The target is a DUF433 domain-containing protein from bacteria.

Target sequence: MSIEIGTQAPPLQLDTDGVVRVGGTRVTLDSVVTAFSNGASAEEIVQQFPTLGLPDVYAVIAYYLGRQEEVERYLDSRREQAARIRADNETKSDQKGIRDRLMARREKGS

Starting binder, a nanobody numbered sequentially along its chain: DVQLQESGGGLVQAGGSLRLSCAASGSISSFLVVGWWRQAPGKEREFVARIKSYGGTALADSVKGRFTISIDSAENTLALQMNRLKPEDTAVYYCFAQDLTRYWGQGTQVTVSS

Modelled complex:
């Protein structure tokens, strides 16, 4: 008797915002790789993200180990996008800060 | 089987410095990630710092600006330079190395007196 060897896609889905998510959940590839990179075991990752199944976490780790450069490029682009969003929000907060100071002066006079 | 052994722990006054080392029986630079955790009495283990093979370093917020992590490829050791130590840094420090499997050492005690 022999085992049948099939192929199985990793449990990774690209959403409409360009974010890769795990196992049909809202958990991101970023979150799993970050936890693993900080020394968490697959079992500890499931404890941290309990909507994940243990087989999916192991599959993601195996995928990452086999495709480190590609996954790291994706994660770098995610960090760059987050930095741009933070910079834009800080610009809006500066403008809001000026308005809030003006509003505070009116409230004090009220 | 990979063996990790920490050294360099001890007693130091607040504001002082210590350098921890972690020696490995296998090539430390071949792991996906190497790093440090710590555990204070009565607390859960917490992440301190790590280096990825395909990435830079990361440090916990509580130690940024005070601790530096590095690899000495010639000595096959991972190092943690700890400056401006605080009593809150008192803990057992564990080295780890990880690819699919996680390995860690037995720990080294760091005690920071006020």
């Amino acid at each position: 008797m022999s085992i049948e060897i099939g192929t199985q896609a990793p449990p990774l889905q690209l959403d409409t915002d360009g974010v890769v998510r795990v196992g049909g959940t809202r958990v991101t590839l970023d979150s799993v790789v970050t936890a693993f990179s900080n020394g968490a075991s697959a079992e500890e990752i499931v404890q941290q993200f309990p909507t994940l199944g243990l087989p999916d976490v192991y599959a993601v780790i195996a995928y990452y180990l086999g495709r480190q450069e590609e996954v790291e490029r994706y994660l770098d682009s995610r960090r760059e996008q987050a930095a741009r969003i933070r910079a834009d929000n800080e610009t809006k907060s500066d403008q809001k800060g000026i308005r809030d100071r003006l509003m505070a002066r009116r409230e004090k006079g009220s | 089987d990979v063996q990790l052994q920490e050294s360099g722990g001890g007693l130091v006054q607040a504001g002082g410095s210590l350098r921890l080392s972690c020696a490995a029986s296998g090539s430390i630079s071949s792991f996906l990630v190497v790093g440090w955790w710590r555990q204070a009495p009565g607390k859960e283990r917490e992440f301190v710092a790590r280096i990825k093979s395909y990435g830079g370093t990361a440090l916990a917020d509580s130690v940024k600006g005070r601790f530096t992590i590095s690899i000495d490829s010639a000595e096959n050791t991972l190092a943690l330079q700890m400056n401006r130590l605080k009593p809150e840094d008192t803990a057992v420090y564990y080295c780890f190395a990880q690819d699919l499997t996680r390995y860690w050492g037995q720990g080294t005690q760091v005690t920071v007196s006020s």

The structures and binding outcomes here all come from prediction, and none has been measured.

## Design 1: Leu32Pro

The binder bearing Leu32Pro is predicted to stick to the target far better than the starting design. In CDR1, leucine lies against the target's Phe36, Tyr64, Leu65 and Gln68, whereas proline keeps only Leu65. Elsewhere, the binder's Trp37 gains packing against target Asn38 and its Leu100 reaches target Ile61, while its Arg50 loses a hydrogen bond to Asn38.

Since position 32 itself touches less of the target, the benefit may come from proline stiffening the loop or letting the rest of the binder settle more closely. Leu32Pro is carried forward.

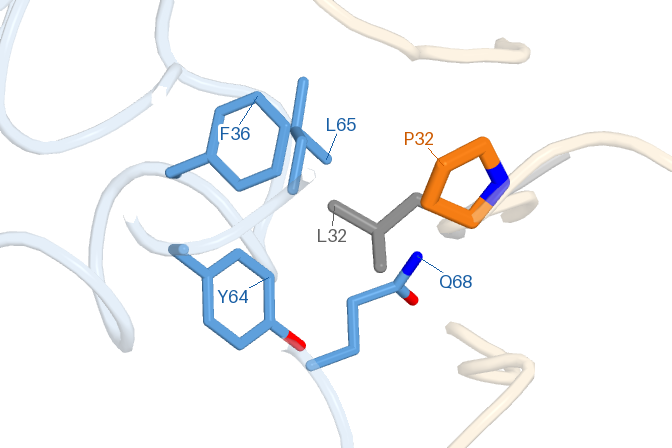
Leu32Pro beside target Phe36, Tyr64, Leu65 and Gln68, with the old side chain in gray, the new one in orange and target residues in blue. The close-ups each come from a single predicted structure, whose polar contacts are dashed; the description keeps to bonds found in a majority of the models.

## Design 2: Ser53Pro

Predicted binding with Ser53Pro worsens relative to the best design so far. Serine and proline both just graze target Gln68 from CDR2, so the contacts do not explain the loss. Proline restricts the backbone and removes its amide hydrogen, which may suit this loop poorly. Ser53 stays.

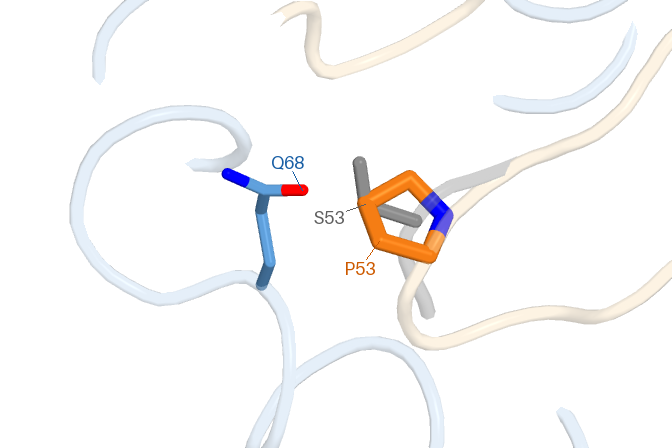
Ser53Pro near target Gln68.

## Design 3: Gln98Trp

For Gln98Trp, the takeaway is that predicted binding deteriorates sharply. In CDR3, glutamine rests against target Phe36 and Gly39 and hydrogen bonds to the backbone of Ala40. Tryptophan keeps the packing but bonds to the backbone of Phe36 instead.

The binder's Arg50 regains its hydrogen bond to target Asn38, and its Arg102 comes against target Ser41. However, Arg102 loses its salt bridge to target Glu44, and binder Leu100 leaves target Ile61. The broad, rigid ring probably displaces its CDR3 neighbors. Gln98 is kept.

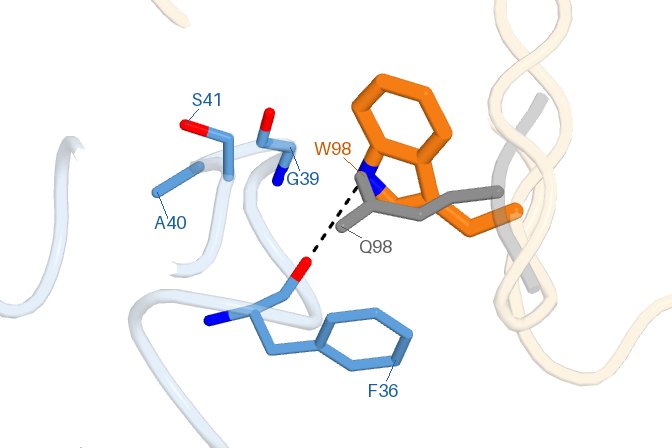
Gln98Trp with target Phe36, Gly39, Ala40 and Ser41.

## Design 4: Ser53Lys

Ser53Lys is predicted to leave the interaction with the target about where it is in the best design so far. Lysine, like serine, only brushes target Gln68, although the binder's Gln98 adds a hydrogen bond to the backbone of target Phe36. Room for a long, charged side chain here suggests that proline's difficulty lies in the backbone. The mutation is not carried forward.

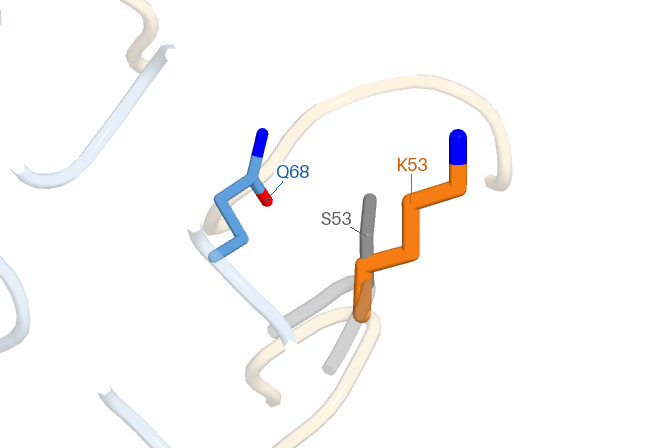
Ser53Lys near target Gln68.

## Design 5: Arg102Thr

The binder bearing Arg102Thr is expected to hold the target far less well than the best design so far. This CDR3 arginine hydrogen bonds to the backbone of target Gly39 and forms a salt bridge with Glu44. Threonine, short and uncharged, makes only glancing contact with Gly39.

The binder's Gln98 gains the bond to the target's Phe36 backbone, but that does not compensate. Reach and positive charge both appear to matter here, and Arg102 stays.

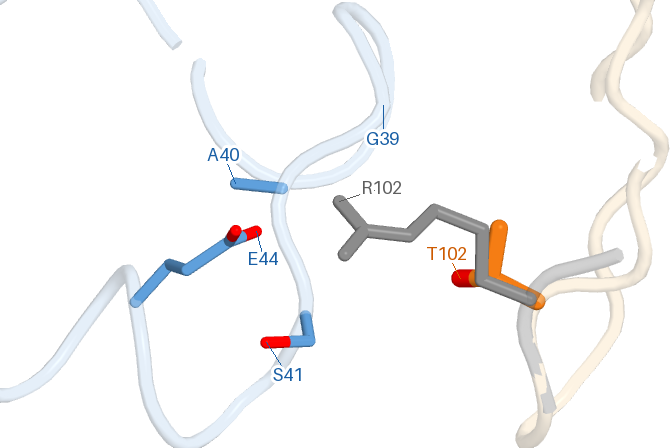
Arg102Thr with target Gly39, Ala40, Ser41 and Glu44.

## Design 6: Leu100Phe

With Leu100Phe, modelled binding holds about level. Leucine in CDR3 sits against Tyr58 and Ile61 on a target helix, and phenylalanine extends that contact to Ala62 and Leu65. This largely hydrophobic patch seems to accept either greasy side chain, and covering more of it brings no clear benefit. Leu100 is kept.

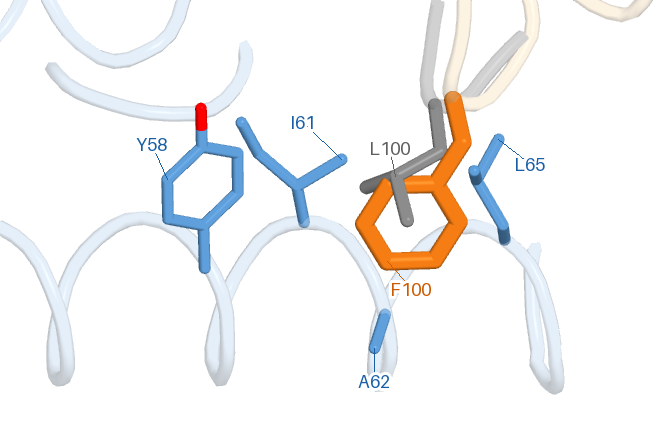
Leu100Phe against target Tyr58, Ile61, Ala62 and Leu65.

## Design 7: Asp99Tyr

The takeaway for Asp99Tyr is that predicted binding holds steady. The CDR3 aspartate only skims target Phe36 and Leu65, while tyrosine lies properly against Leu65. The binder's Gln98 also gains its bond to the target's Phe36 backbone, and binder Leu100 adds target Ala62. An aromatic ring is a reasonable partner for leucine, yet the added contacts do not improve on the best design so far. The mutation is set aside.

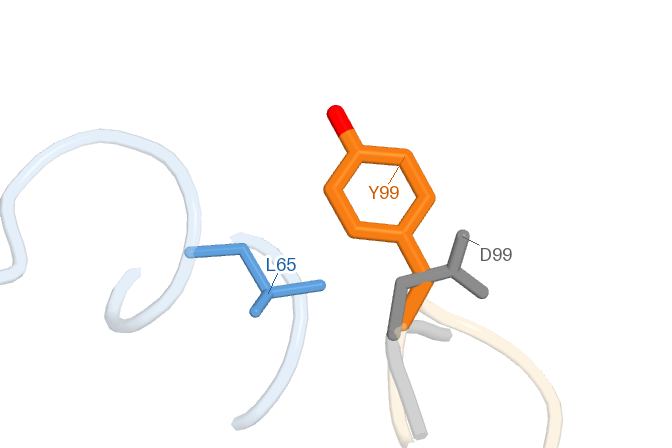
Asp99Tyr beside target Leu65.

## Design 8: Gly55Tyr

In the prediction, Gly55Tyr leaves the strength of the interaction essentially alone. Glycine in CDR2 hardly reaches target Glu72, whereas tyrosine spreads over Gln68, Glu69 and Glu72. At the same time, the binder's neighboring Tyr54 loses its hold on Gln68 and Glu69. One ring seems simply to take over from the other on the same stretch of helix. Gly55 stays.

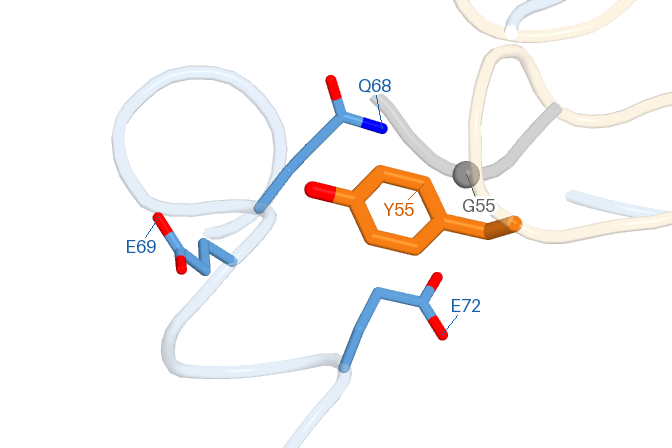
Gly55Tyr with target Gln68, Glu69 and Glu72.

## Design 9: Arg50Gly

The binder bearing Arg50Gly is predicted to stick less well than the best design so far. The CDR2 arginine rests against target Ser37, and glycine makes no lasting contact with the target. The binder's Lys52 also loses its hydrogen bond to Ser37.

New hydrogen bonds from binder Ser53 to target Gln68 and from binder Gln98 to the target's Phe36 backbone do not make up the difference. Arginine may both cover Ser37 and help keep Lys52 in place. Arg50 is retained.

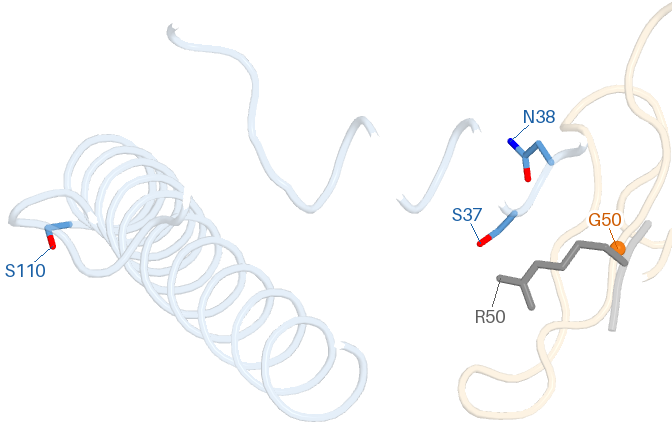
Arg50Gly with target Ser37, Asn38 and Ser110.

## Design 10: Tyr54Phe

Computed binding with Tyr54Phe is about unchanged. Tyrosine in CDR2 lies along target Gln68, Glu69 and Glu72. Phenylalanine keeps Gln68 and Glu69 but lets go of Glu72, and the binder's Trp37 loses its packing against target Asn38. The tyrosine hydroxyl therefore looks dispensable, but removing it gains nothing, so Tyr54 stays.

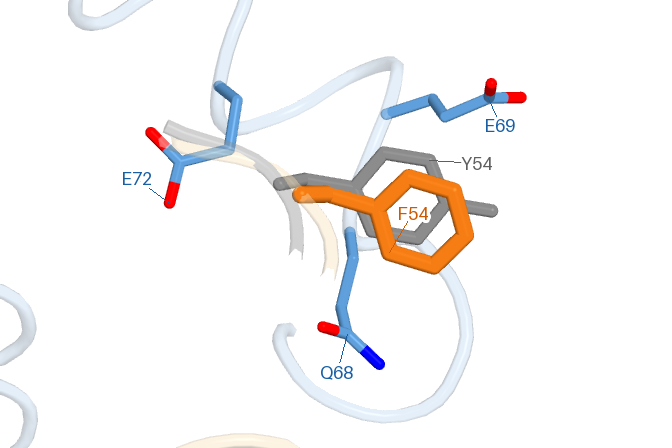
Tyr54Phe with target Gln68, Glu69 and Glu72.

## Design 11: Ala58Ser

For Ala58Ser, the modelled result is that binding holds steady. Neither alanine nor serine at this CDR2 position keeps any consistent contact with the target. A small change in polarity with no partner across the interface would be expected to matter little. The mutation is not adopted.

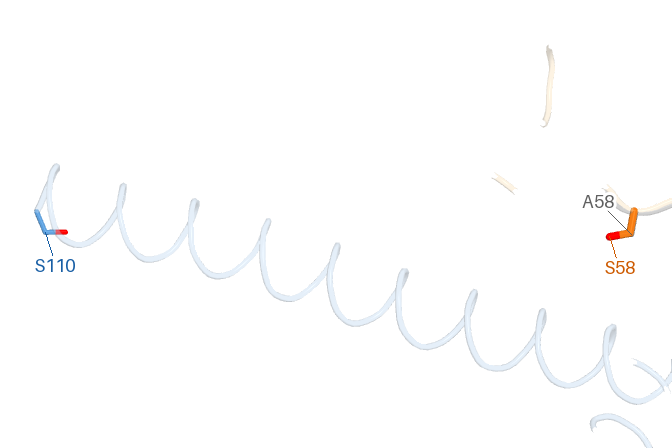
Ala58Ser shown with target Ser110.

## Design 12: Tyr54Arg

The thing to know about Tyr54Arg is that it leaves the predicted interaction about as strong as in the best design so far. Where tyrosine covers target Gln68, Glu69 and Glu72, arginine leans on Gln68 and forms a salt bridge with Glu69. The binder's Ser53 also gains a hydrogen bond to Gln68.

A positive charge suits this acidic surface, but it seems only to replace what the ring provides, perhaps because exposed ion pairs compete with water. Tyr54 is kept.

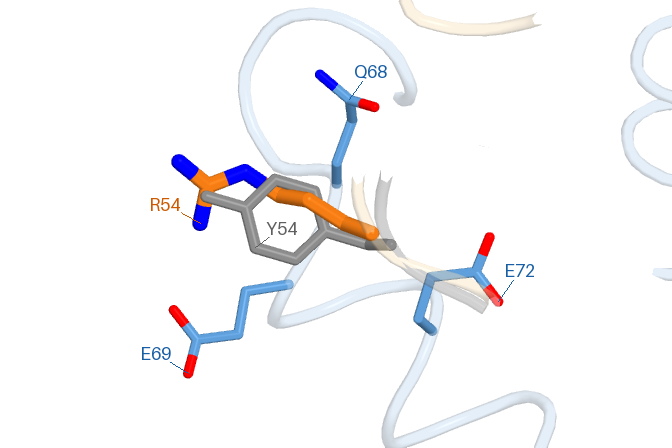
Tyr54Arg with target Gln68, Glu69 and Glu72.

## Design 13: Arg50Pro

The binder bearing Arg50Pro is predicted to stick far less well than the best design so far. Arginine sits against target Ser37, but the proline variant cannot be placed reliably on the target, so its contacts are unknown. Beyond removing the long side chain, proline may distort the strand leading into the CDR2 loop. Arg50 stays.

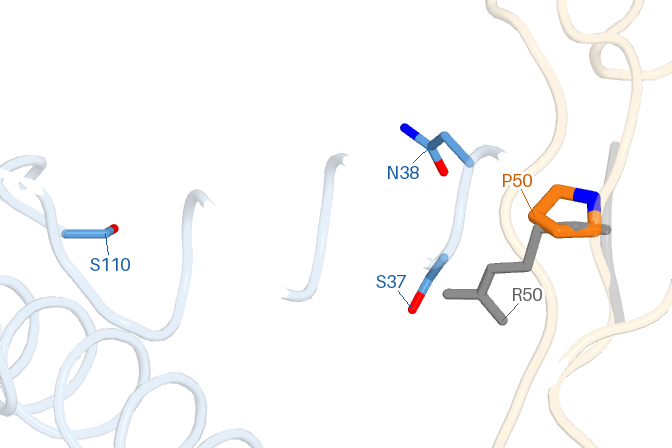
Arg50Pro with target Ser37, Asn38 and Ser110.

## Design 14: Lys52Glu

Predicted binding with Lys52Glu worsens greatly. This CDR2 lysine lies against target Ser37, hydrogen bonds to it and forms a salt bridge with target Glu72. With glutamate, no dependable bound arrangement emerges. The likely reason is that reversing the charge removes the salt bridge and puts an acid near Glu72, while also removing the hydrogen bond donor for Ser37. Lys52 is retained.

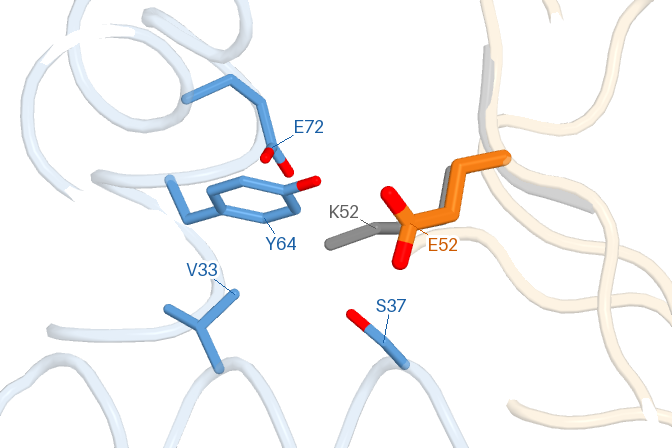
Lys52Glu, with the variant laid onto the earlier design's pose, beside target Val33, Ser37, Tyr64 and Glu72.

## Design 15: Arg50Thr

The takeaway for Arg50Thr is that computed binding deteriorates markedly. Arginine's firm contact with target Ser37 shrinks to a light touch with threonine, which is polar but probably too short to stand in for it. The contacts do not explain why this costs more than glycine, which has no side chain at all. The mutation is dropped.

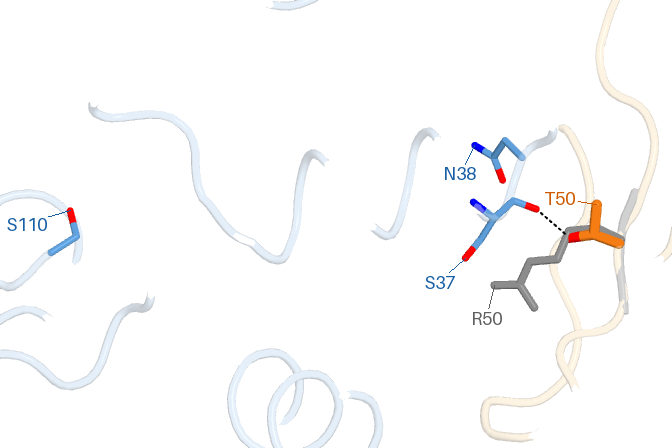
Arg50Thr with target Ser37, Asn38 and Ser110.

## Design 16: Arg50Leu

Arg50Leu is predicted to weaken the interaction with the target severely. In place of arginine's contact with target Ser37, the leucine variant gives no trustworthy model of the complex. Hydrophobic bulk is apparently no substitute beside the target's polar Ser37 and Asn38. Taken with glycine, proline and threonine, this suggests a need for arginine's length, its charged tip or both. Arg50 remains.

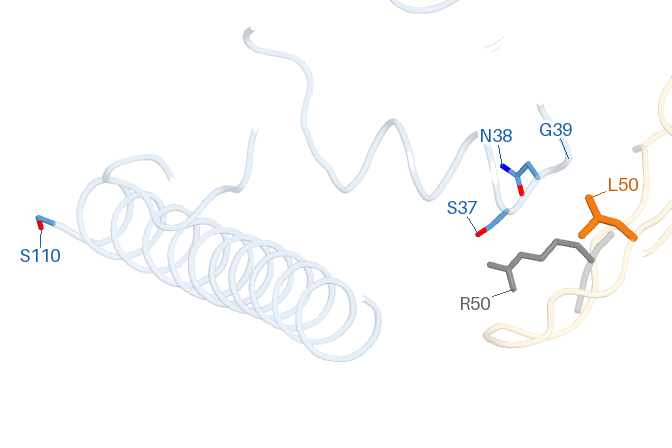
Arg50Leu with target Ser37, Asn38, Gly39 and Ser110.

## Design 17: Gln98Arg

The binder bearing Gln98Arg is expected to stick about as well as the best design so far. Arginine keeps glutamine's packing against target Phe36 and its hydrogen bond to the Ala40 backbone. It adds a bond to the Phe36 backbone and gives up contact with Gly39. Unlike tryptophan, both residues are slender and flexible, which may let them reach the target's backbone without disturbing the rest of CDR3. Gln98 stays.

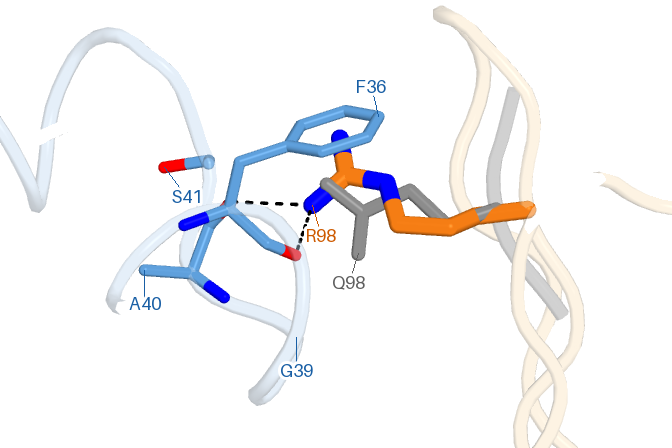
Gln98Arg with target Phe36, Gly39, Ala40 and Ser41.

## Design 18: Phe96Leu

With Phe96Leu, modelled binding falls steeply. At the base of CDR3, phenylalanine lies against target Asn38 and Gly39, where a helix gives way to a loop. Leucine loses Asn38 and only just reaches Gly39. Glycine leaves the target's backbone exposed, and a flat ring probably covers it in a way that a smaller, branched side chain cannot. Phe96 is kept.

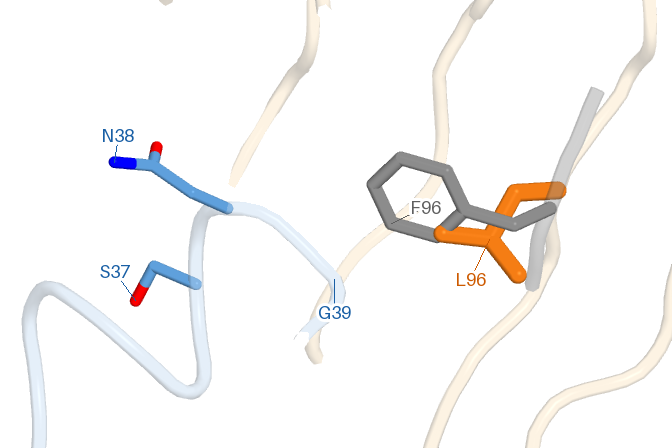
Phe96Leu with target Ser37, Asn38 and Gly39.

## Design 19: Asp99Gln

For Asp99Gln, the takeaway is that predicted binding improves on the best design so far. Aspartate skims target Phe36 and Leu65, and glutamine touches these and Ile61 just as lightly. The binder's Gln98 gains the hydrogen bond to the target's Phe36 backbone, and binder Leu100 adds target Ala62.

Those same gains accompany Asp99Tyr without an improvement, so the contacts do not fully explain the result. Removing a negative charge beside a hydrophobic patch may help, provided the replacement fits the loop, as flexible glutamine may do better than tyrosine. Asp99Gln is carried forward.

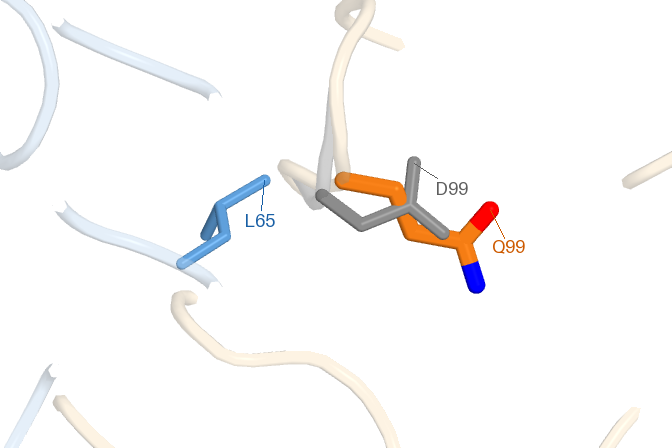
Asp99Gln beside target Leu65.

## The final design and what the target wants

The best design overall carries Leu32Pro+Asp99Gln. It is predicted to bind far better than the starting design, and its interface is modelled with confidence.

Final sequence: DVQLQESGGGLVQAGGSLRLSCAASGSISSFPVVGWWRQAPGKEREFVARIKSYGGTALADSVKGRFTISIDSAENTLALQMNRLKPEDTAVYYCFAQQLTRYWGQGTQVTVSS

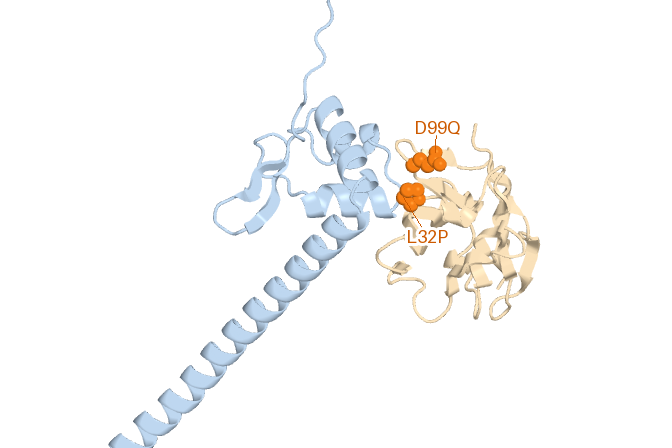
The whole final complex, with the target in pale blue, the binder in pale orange and the side chains changed by Leu32Pro+Asp99Gln as orange spheres.

The predictions favor a binder that closes around the target's stretch from Phe36 to Ala40. On the binder, they call for arginine at 50 against target Ser37, lysine at 52 bridging Ser37 and Glu72, and phenylalanine at 96 over Asn38 and Gly39. Position 98 suits a flexible hydrogen bond donor, glutamine or arginine, directed at the target's backbone. Arginine at 102 ties the target's Gly39 backbone to Glu44. The binder's Val33, Trp37 and Phe47 also line this region, and its Arg45 pairs with Glu44 in the final model, though none of these is tested by mutation.

Beside the target's hydrophobic patch from Tyr58 to Leu65, the predictions favor proline at binder position 32, glutamine at 99, and leucine or phenylalanine at 100. The edge of the interface is more forgiving: binder position 54 accepts tyrosine, phenylalanine or arginine, and 53, 55 and 58 tolerate lysine, tyrosine and serine, respectively, without gain.

The changes to avoid, by these predictions, are replacing the binder's Arg50, putting an acid at 52, shortening Phe96 or Arg102, placing tryptophan at 98 and introducing proline at 53. Extra contact alone is a poor guide to predicted binding, since larger rings at 55, 99 and 100 touch more of the target to no clear effect, while the largest gain comes from a proline that touches less.